This site sets a mixed chemical problem. The target's helices show a greasy strip of isoleucine and leucine, but lysines flank it and acidic residues sit close by. A binder has to cover the grease, answer the positive charges with negative ones, and find partners for the acids, all without crowding a fairly flat surface.

The target is the N-terminal SAM-like domain of a phage integrase from Lactobacillales. The binder is a nanobody, a single antibody domain that reaches out with three loops, CDR1 to CDR3. Structures and outcomes alike are computed: each answer below is a forecast of how binding changes, not a measurement. Residues are counted straight along each chain, not by an antibody scheme.

Target sequence: MQLEQLVKEYLLELKLENYSKRTIETYRQHINKFISFYKEEIDTDLDIDNISKIHYKLFISQLLDNSLRATYINAILKSNKALWNYLVLERVLKTSPMDSIKLLKEDKQTLTTFKQGNKEYVKCLENGHLFRC

Starting binder: QVQLVESGGGLVQAGGSLRLSCAASESTSSIEFMGWFRQAPGPEREFVATIIWDNGETYYRNSVKGRFTISRDNAKNTVYLQMNNMKPEDTAVYYCAAFLQGPSDGVIVSSYWGQGTQVTVSS

The two are predicted to dock like this:
Amino acid sequence: MQLEQLVKEYLLELKLENYSKRTIETYRQHINKFISFYKEEIDTDLDIDNISKIHYKLFISQLLDNSLRATYINAILKSNKALWNYLVLERVLKTSPMDSIKLLKEDKQTLTTFKQGNKEYVKCLENGHLFRC
Amino acid sequence: QVQLVESGGGLVQAGGSLRLSCAASESTSSIEFMGWFRQAPGPEREFVATIIWDNGETYYRNSVKGRFTISRDNAKNTVYLQMNNMKPEDTAVYYCAAFLQGPSDGVIVSSYWGQGTQVTVSS
């Protein structure tokens, strides 16, 4: 079975489950990043029986070499995990090639507090971004 | 800082064999896996084979399965590629690579590459 056809079926399933167009496009883009990597670096034959954990480890290495941030890499990985979990649930595969793939550690620090009205909130710093913990 | 030194490239007749070696300059405690990649004139660098350093699990490009064997010697920090029944399409510069796990939970943080060794298969 070819991964590209199965991705089309998965994205149609998301549409039938009433996911937004934006969400579906985000998943498509994230999954297509892996497909492009695989075709360029691994093999032009995308038979799902040949896709294993090593290919995702190599993919993560490429994303890091391109200086992508951990939060963005993790978003890409989460979309890909959702695809493979769907294929396992549909009994296309017995196991996901991503079962042992861990998300990257994201750097964060609790740095400051801030006020909004009369309430005080805690801020964290993660990969150069401030946010409410 | 991992330095990788490849050896064993050269000229071979179609159907012949070569064995590549790649020695890493440092202890392998942070290496998660090592592998061989190749680049022929024109195409991008492509995956050939990898080996997980801890447990010896191997992965191959489909076109080399049954012909090529990757192995390791953890004591020597060395990975090998035995290439049998070689074909003209195997002609390429072969690169050794090491993929390092950072201090955090099996995250790949960097890759290190050798200088490459030419392999030429004459018909």

In the starting model, the binder's F33 (CDR1) and F99 (CDR3) cover the target's L58, with F33 also on I54 and K57. The binder's E32 and E57 form salt bridges with the target's K57 and K53. Binder Y59 rests on S52 and I54, and I108 on S61. Binder F47, a framework residue, shares a backbone hydrogen bond with E41. Each step below edits the best design so far, called the parent.

Q: Real talk, is E57W, in CDR2, bad news for binding?

A: Yes, predicted binding suffers badly, and the parent stays. E57 makes a salt bridge with the target's K53. With W57 the model finds no reliable placement, so no new contacts can be read. Tryptophan is bulky and uncharged, so it probably cannot replace an acid facing a lysine.

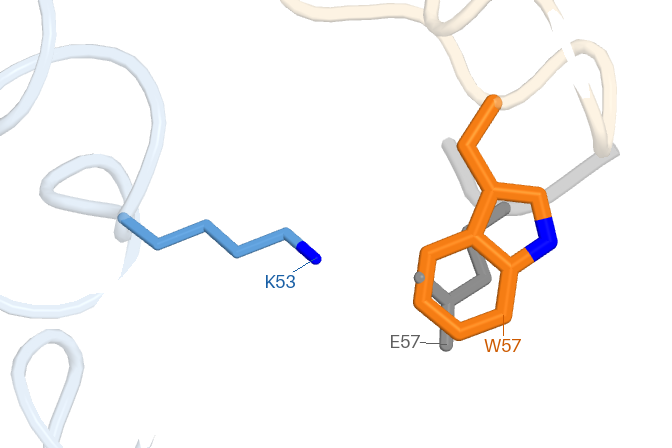
Close-up of E57W, with the old side chain in gray, the new one in orange and the target's K53 in blue. In every panel, a dashed line is a polar contact in that particular model; the discussion ignores those that don't recur across predictions.

Q: Does the Y59L variant, also edited in CDR2, outperform the parent at binding?

A: No, it is predicted to underperform, and the parent stays. Y59 lies against the target's S52 and I54; L59 keeps I54, swaps S52 for H55, and comes with the loss of the E57 salt bridge to K53. Leucine has neither a ring nor a polar group, which likely suits this partly polar patch less well.

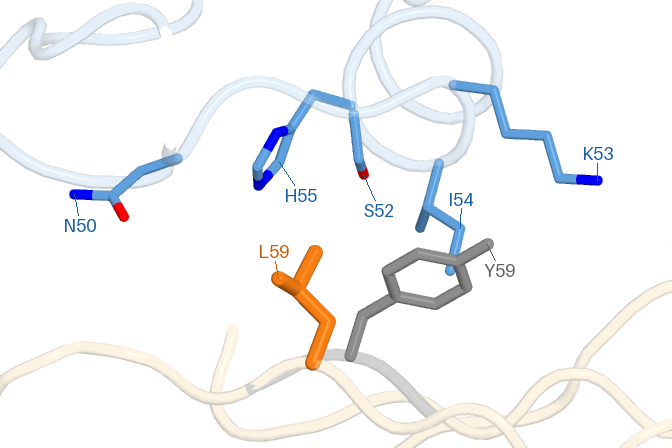
Close-up of Y59L beside the target's N50, S52, K53, I54 and H55.

Q: True or false: I52W, in CDR2, makes the nanobody a weaker binder of the target?

A: True, it is predicted to become much weaker, and the parent stays. I52 only grazes the target's I54, and W52 has no dependable position in the model. The likely trouble is size: tryptophan is far larger than isoleucine.

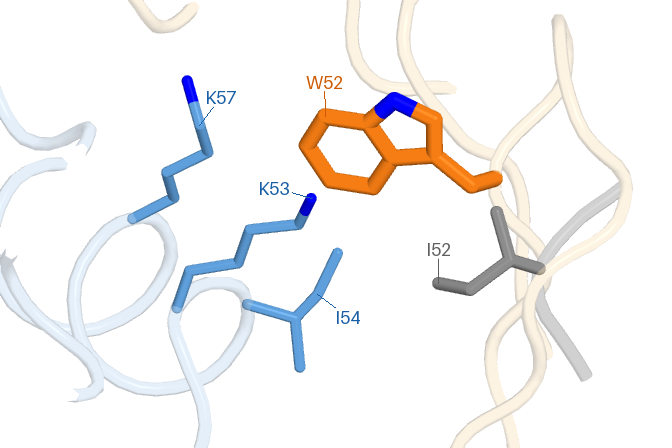
Close-up of I52W, with the target's K53, I54 and K57.

Q: If the binder carried F33W, in CDR1, would its binding to the target get stronger?

A: No, it is predicted to weaken sharply instead, so the parent is unchanged. F33 covers the target's I54, K57 and L58, a central piece of the greasy contact. W33 is aromatic too, but the model cannot place it with confidence. Its extra bulk may be more than the site accepts.

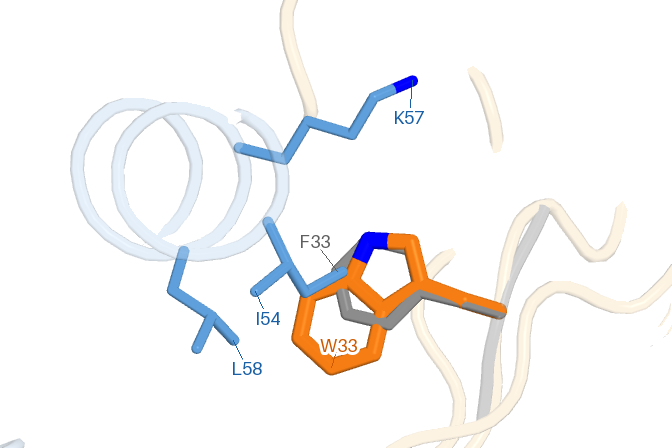
Close-up of F33W, laid onto the earlier design's pose, with the target's I54, K57 and L58.

Q: Real talk, is Y59H bad news for binding?

A: No, good news: predicted binding rises, and Y59H is carried forward. H59 still rests on the target's S52 and I54, as Y59 did, and adds a hydrogen bond to S52. Nearby, binder F47 and I52 now reach I54, and R61 reaches D43, although E57 loses its salt bridge with K53. A smaller ring that is still polar probably fits this patch better.

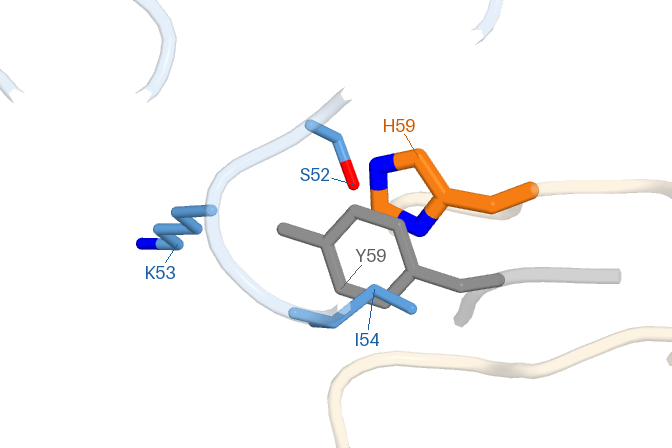
Close-up of Y59H, with the target's S52, K53 and I54.

Q: Does the variant with F33I in CDR1 plus F99L and G106L in CDR3 outperform the parent?

A: No, it is predicted to underperform by a wide margin, and the parent stays. F33 covers the target's I54 and L58, F99 also covers L58, and G106 lies near K57. None of the three replacements is placed reliably. Losing two aromatic rings at once may leave the greasy strip poorly covered, but the step cannot say which edit does the harm.

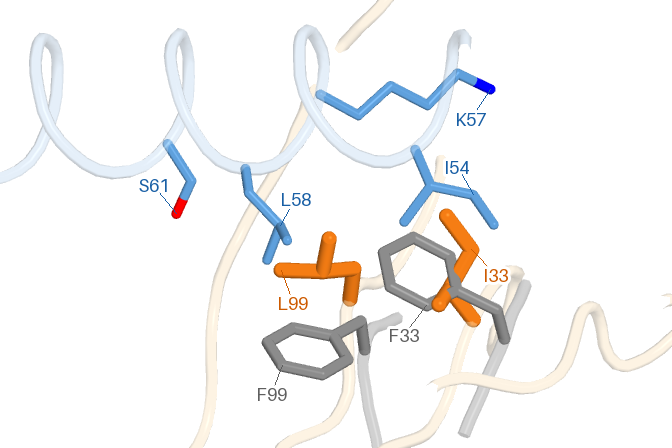
Close-up of F33I and F99L, with the target's I54, K57, L58 and S61.

Q: True or false: F33A in CDR1, with F99L and I108V in CDR3, makes a weaker binder?

A: True, it is predicted to become far weaker, and the parent stays. A33 keeps the target's I54 but gives up L58. L99 holds L58 and adds I54, while V108 leaves K57 and S61 for a slight touch on L64. All three side chains are smaller, so they likely bury less greasy surface; the blame cannot be divided among them.

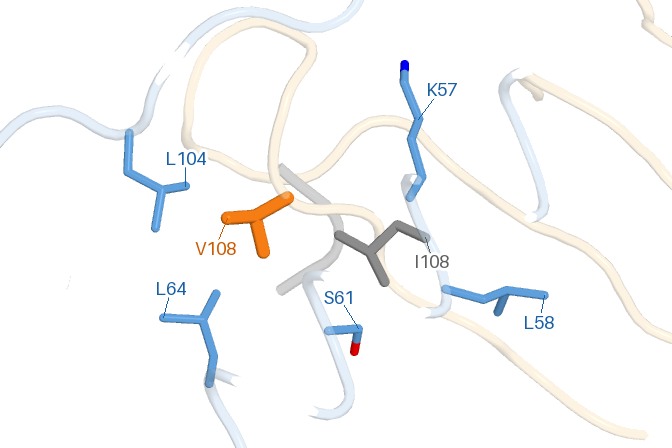
Close-up of I108V, with the target's K57, L58, S61, L64 and L104.

Q: If the binder carried W53L, in CDR2, would its binding to the target get stronger?

A: Yes, it is predicted to get stronger, and W53L joins Y59H in the parent. Neither W53 nor L53 holds a steady contact with the target. The changes lie in CDR3: I108 gains L58, S110 gains K119 and S111 gains a backbone hydrogen bond with E120, while V107 loses L104. How residue 53 would cause this, the contacts don't show.

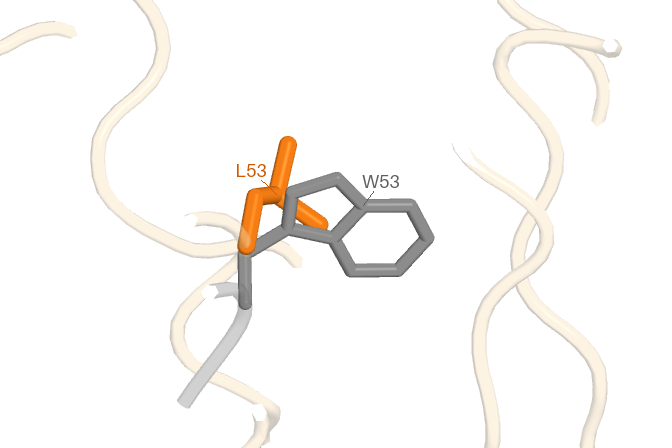
Close-up of W53L, where no target residue is near enough to be drawn.

Q: Real talk, is M34I, in CDR1, bad news for binding?

A: Yes, predicted binding suffers, and the parent stays. Neither M34 nor I34 has a steady contact with the target, and no other contact changes. Any effect is probably indirect, through the binder's own shape, but the contacts leave the result unexplained.

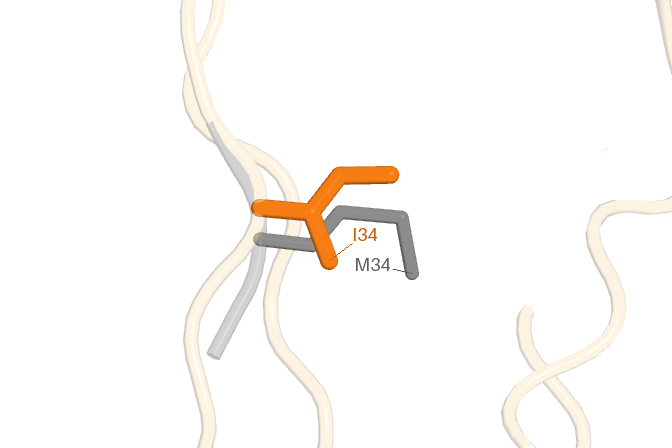
Close-up of M34I, with no target residue near enough to be drawn.

Q: Does the V109I variant, edited in CDR3, outperform the parent?

A: No, they are predicted to perform alike, and the parent stays. V109 rests on the target's C133; I109 leaves it for a faint touch on V122, while H59 regains its hydrogen bond to S52. Valine and isoleucine are both greasy and close in size, which fits a small effect.

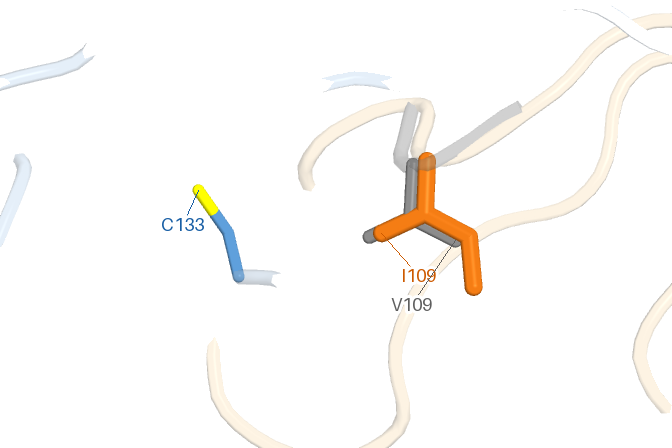
Close-up of V109I, with the target's C133.

Q: True or false: H59Y, which restores the starting tyrosine in CDR2, makes a weaker binder?

A: True, it is predicted to become weaker, and H59 stays in the parent. Y59 actually touches more of the target, S52, K53 and I54 where H59 has only I54. But the whole pose shifts: F47 and I52 lose I54, and N62 loses its backbone hydrogen bond to D43. The larger ring likely costs its neighbors more than it earns.

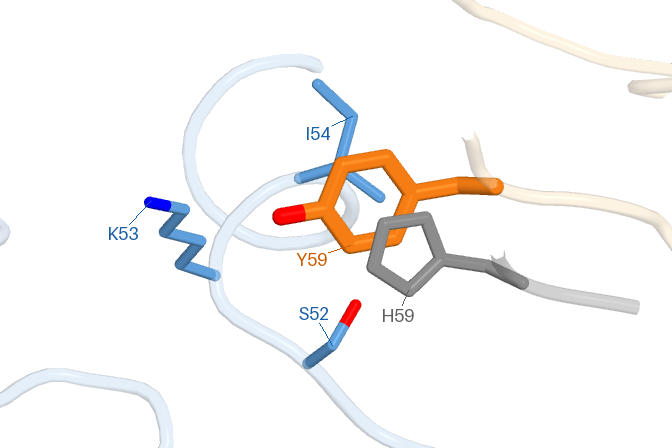
Close-up of H59Y, with the target's S52, K53 and I54.

Q: If the binder carried D105E, in CDR3, would its binding get stronger?

A: No, it is predicted to weaken greatly instead, and the parent stays. D105 is only loosely near the target's K102, and E105 only loosely near S100. The pose moves, and losses appear elsewhere: F47 from I54, R61's salt bridge with D43, and N62's hydrogen bond to N50. The charge is unchanged, so the extra length is the likelier problem.

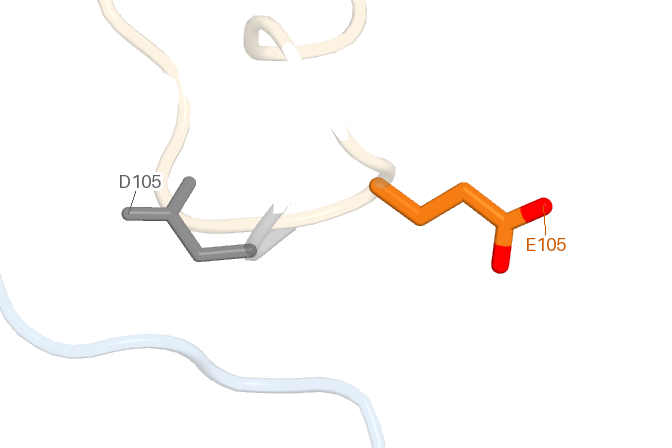
Close-up of D105E, the old binder laid onto the new pose, with no target residue near enough to be drawn.

Q: Real talk, is D105K bad news for binding?

A: Yes, predicted binding suffers heavily, and the parent stays. K105 gains a hydrogen bond to the target's K102 through its backbone, but the pose shifts again. F33 gains K57, and F37 and F47 gain L58, yet F47 and I52 lose I54 and R61 loses its salt bridge with D43. Lysine, like glutamate, is longer than aspartate, so length may again be at fault.

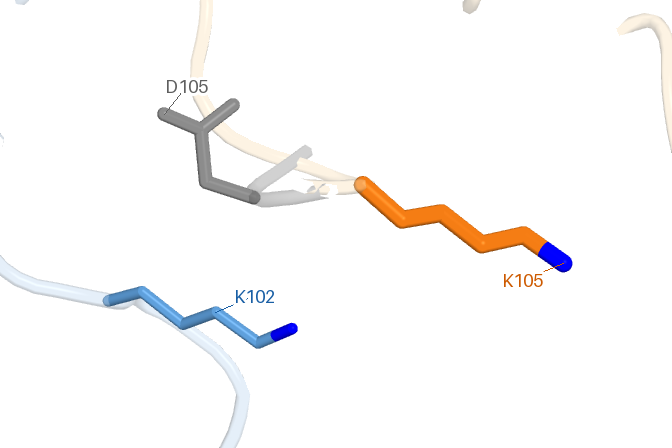
Close-up of D105K, with the target's K102.

Q: Does the variant with E32Y in CDR1 plus S104D and S111Q in CDR3 outperform the parent?

A: Yes, it is predicted to outperform, and all three edits are carried forward. Y32 gives up E32's salt bridge with the target's K57 but still rests on that lysine, whose long chain can lie against a ring. D104 has no steady contact, and Q111 trades a backbone hydrogen bond with E120 for a light touch on S61. Elsewhere, E57 regains its salt bridge with K53, while S110 and Y112 let go of K119. No single edit can take the credit.

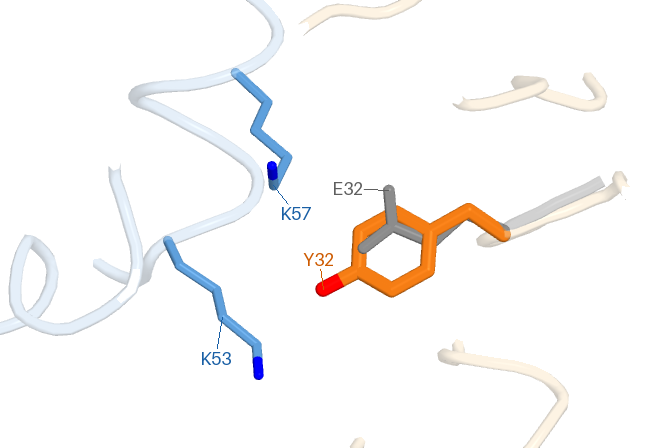
Close-up of E32Y, with the target's K53 and K57.

Q: True or false: I108D, in CDR3, makes the nanobody a weaker binder?

A: True, it is predicted to become far weaker, and the parent stays. I108 covers the target's K57, L58 and S61; D108 keeps S61 and adds L64 but drops the other two. V107 gains K102 and L104, while F47 loses I54 and H55 and E57 loses its salt bridge. A charged side chain is probably a poor match for leucines.

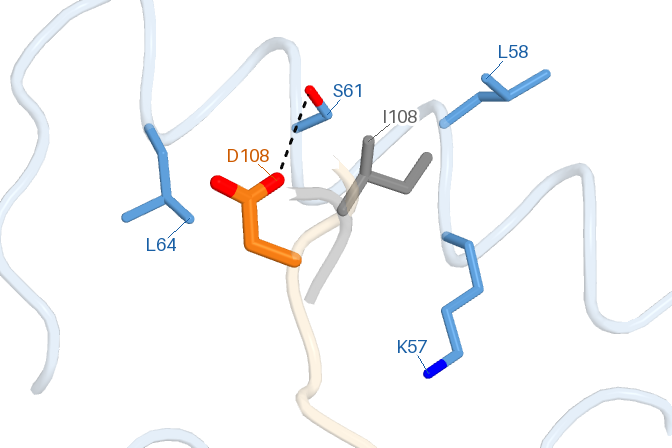
Close-up of I108D, with the target's K57, L58, S61 and L64.

Q: If the binder carried F33W in CDR1, T50R in CDR2 and V107M in CDR3, would its binding get stronger?

A: No, it is predicted to weaken severely instead, and the parent stays. F33 covers the target's I54 and L58, while T50 and V107 make only light contact, with I54 and with L64 and L104. The model places none of the replacements reliably. All three are larger, so crowding is a fair guess, but their effects cannot be separated.

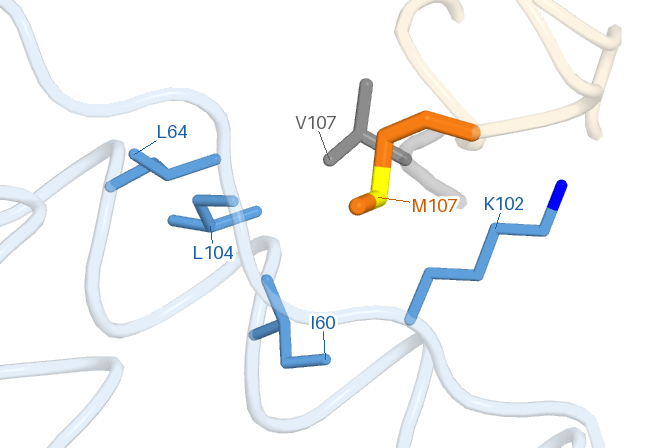
Close-up of V107M, laid onto the earlier design's pose, with the target's I60, L64, K102 and L104.

Q: Real talk, is D105S bad news for binding?

A: No, it's neutral news: predicted binding hardly moves, and the parent stays. S105 loses even D105's loose approach to the target's K102, and F47 lets go of H55. Serine is small and uncharged, so a negative charge here seems dispensable, while short side chains seem to be tolerated.

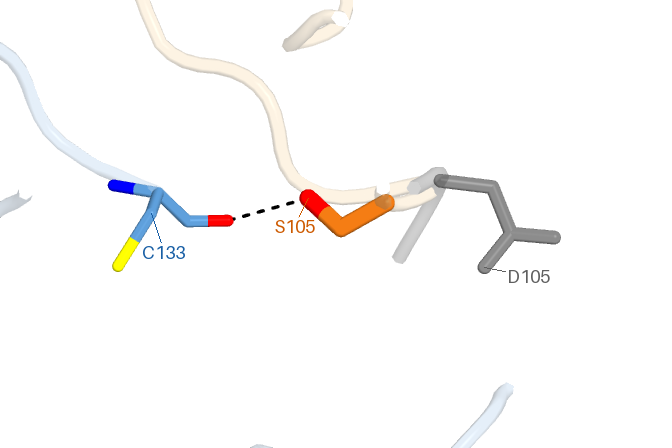
Close-up of D105S, the old binder laid onto the new pose, with the target's C133.

Q: Does the T50Y variant, edited in CDR2, outperform the parent?

A: No, it is predicted to underperform by far, and the parent stays. Y50 makes more contact than T50 did, with a hydrogen bond to the target's S52 and packing on I54 and H55. But the pose shifts, and F47 loses its backbone hydrogen bond with E41 along with I54 and H55. The bulky ring probably displaces more than it adds.

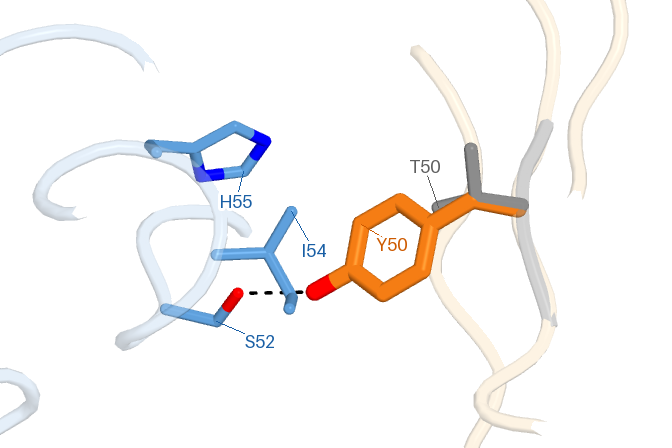
Close-up of T50Y, the old binder laid onto the new pose, with the target's S52, I54 and H55.

The overall best is therefore the parent carrying Y59H, W53L, E32Y, S104D and S111Q, with a large predicted gain over the start.

Final binder: QVQLVESGGGLVQAGGSLRLSCAASESTSSIYFMGWFRQAPGPEREFVATIILDNGETHYRNSVKGRFTISRDNAKNTVYLQMNNMKPEDTAVYYCAAFLQGPDDGVIVSQYWGQGTQVTVSS

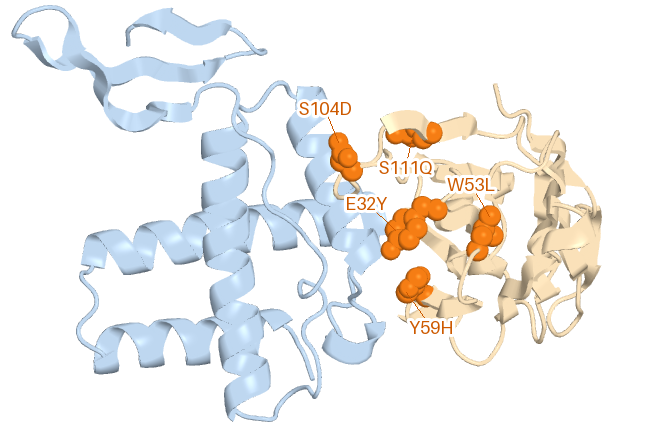
The whole final complex, target in pale blue and binder in pale orange, with the side chains that differ from the start shown as orange spheres.

Q: What does this target want from a binder?

A: The predictions favor greasy side chains of the right size over the target's I54, L58 and S61: F33, I52, F99 and I108 in the binder. Tryptophan fares badly at 33 and 52, and an acid fares badly at 108. Smaller greasy replacements at 33, 99 and 108 were tried only in combinations, so their separate costs stay open.

Around that core, the model favors an acid at 57 facing K53, though Y59H gained even while that salt bridge was absent. At 59 it favors histidine, a compact polar ring, over tyrosine or leucine. At 32, tyrosine against K57 looks acceptable, but it arrived with two other edits. On the acidic side, R61 pairs with D43, and N62 bonds with D43, D45 and N50; neither was edited, so their worth is only inferred.

Some positions matter without much contact. The predictions favor a small residue at 50, a short one at 105, leucine over tryptophan at 53 and methionine over isoleucine at 34, while 109 accepts valine or isoleucine. The habit to avoid is adding bulk for one extra contact: Y50 and Y59 both touch more of the target, yet the pose shifts and F47 loses its hold on I54.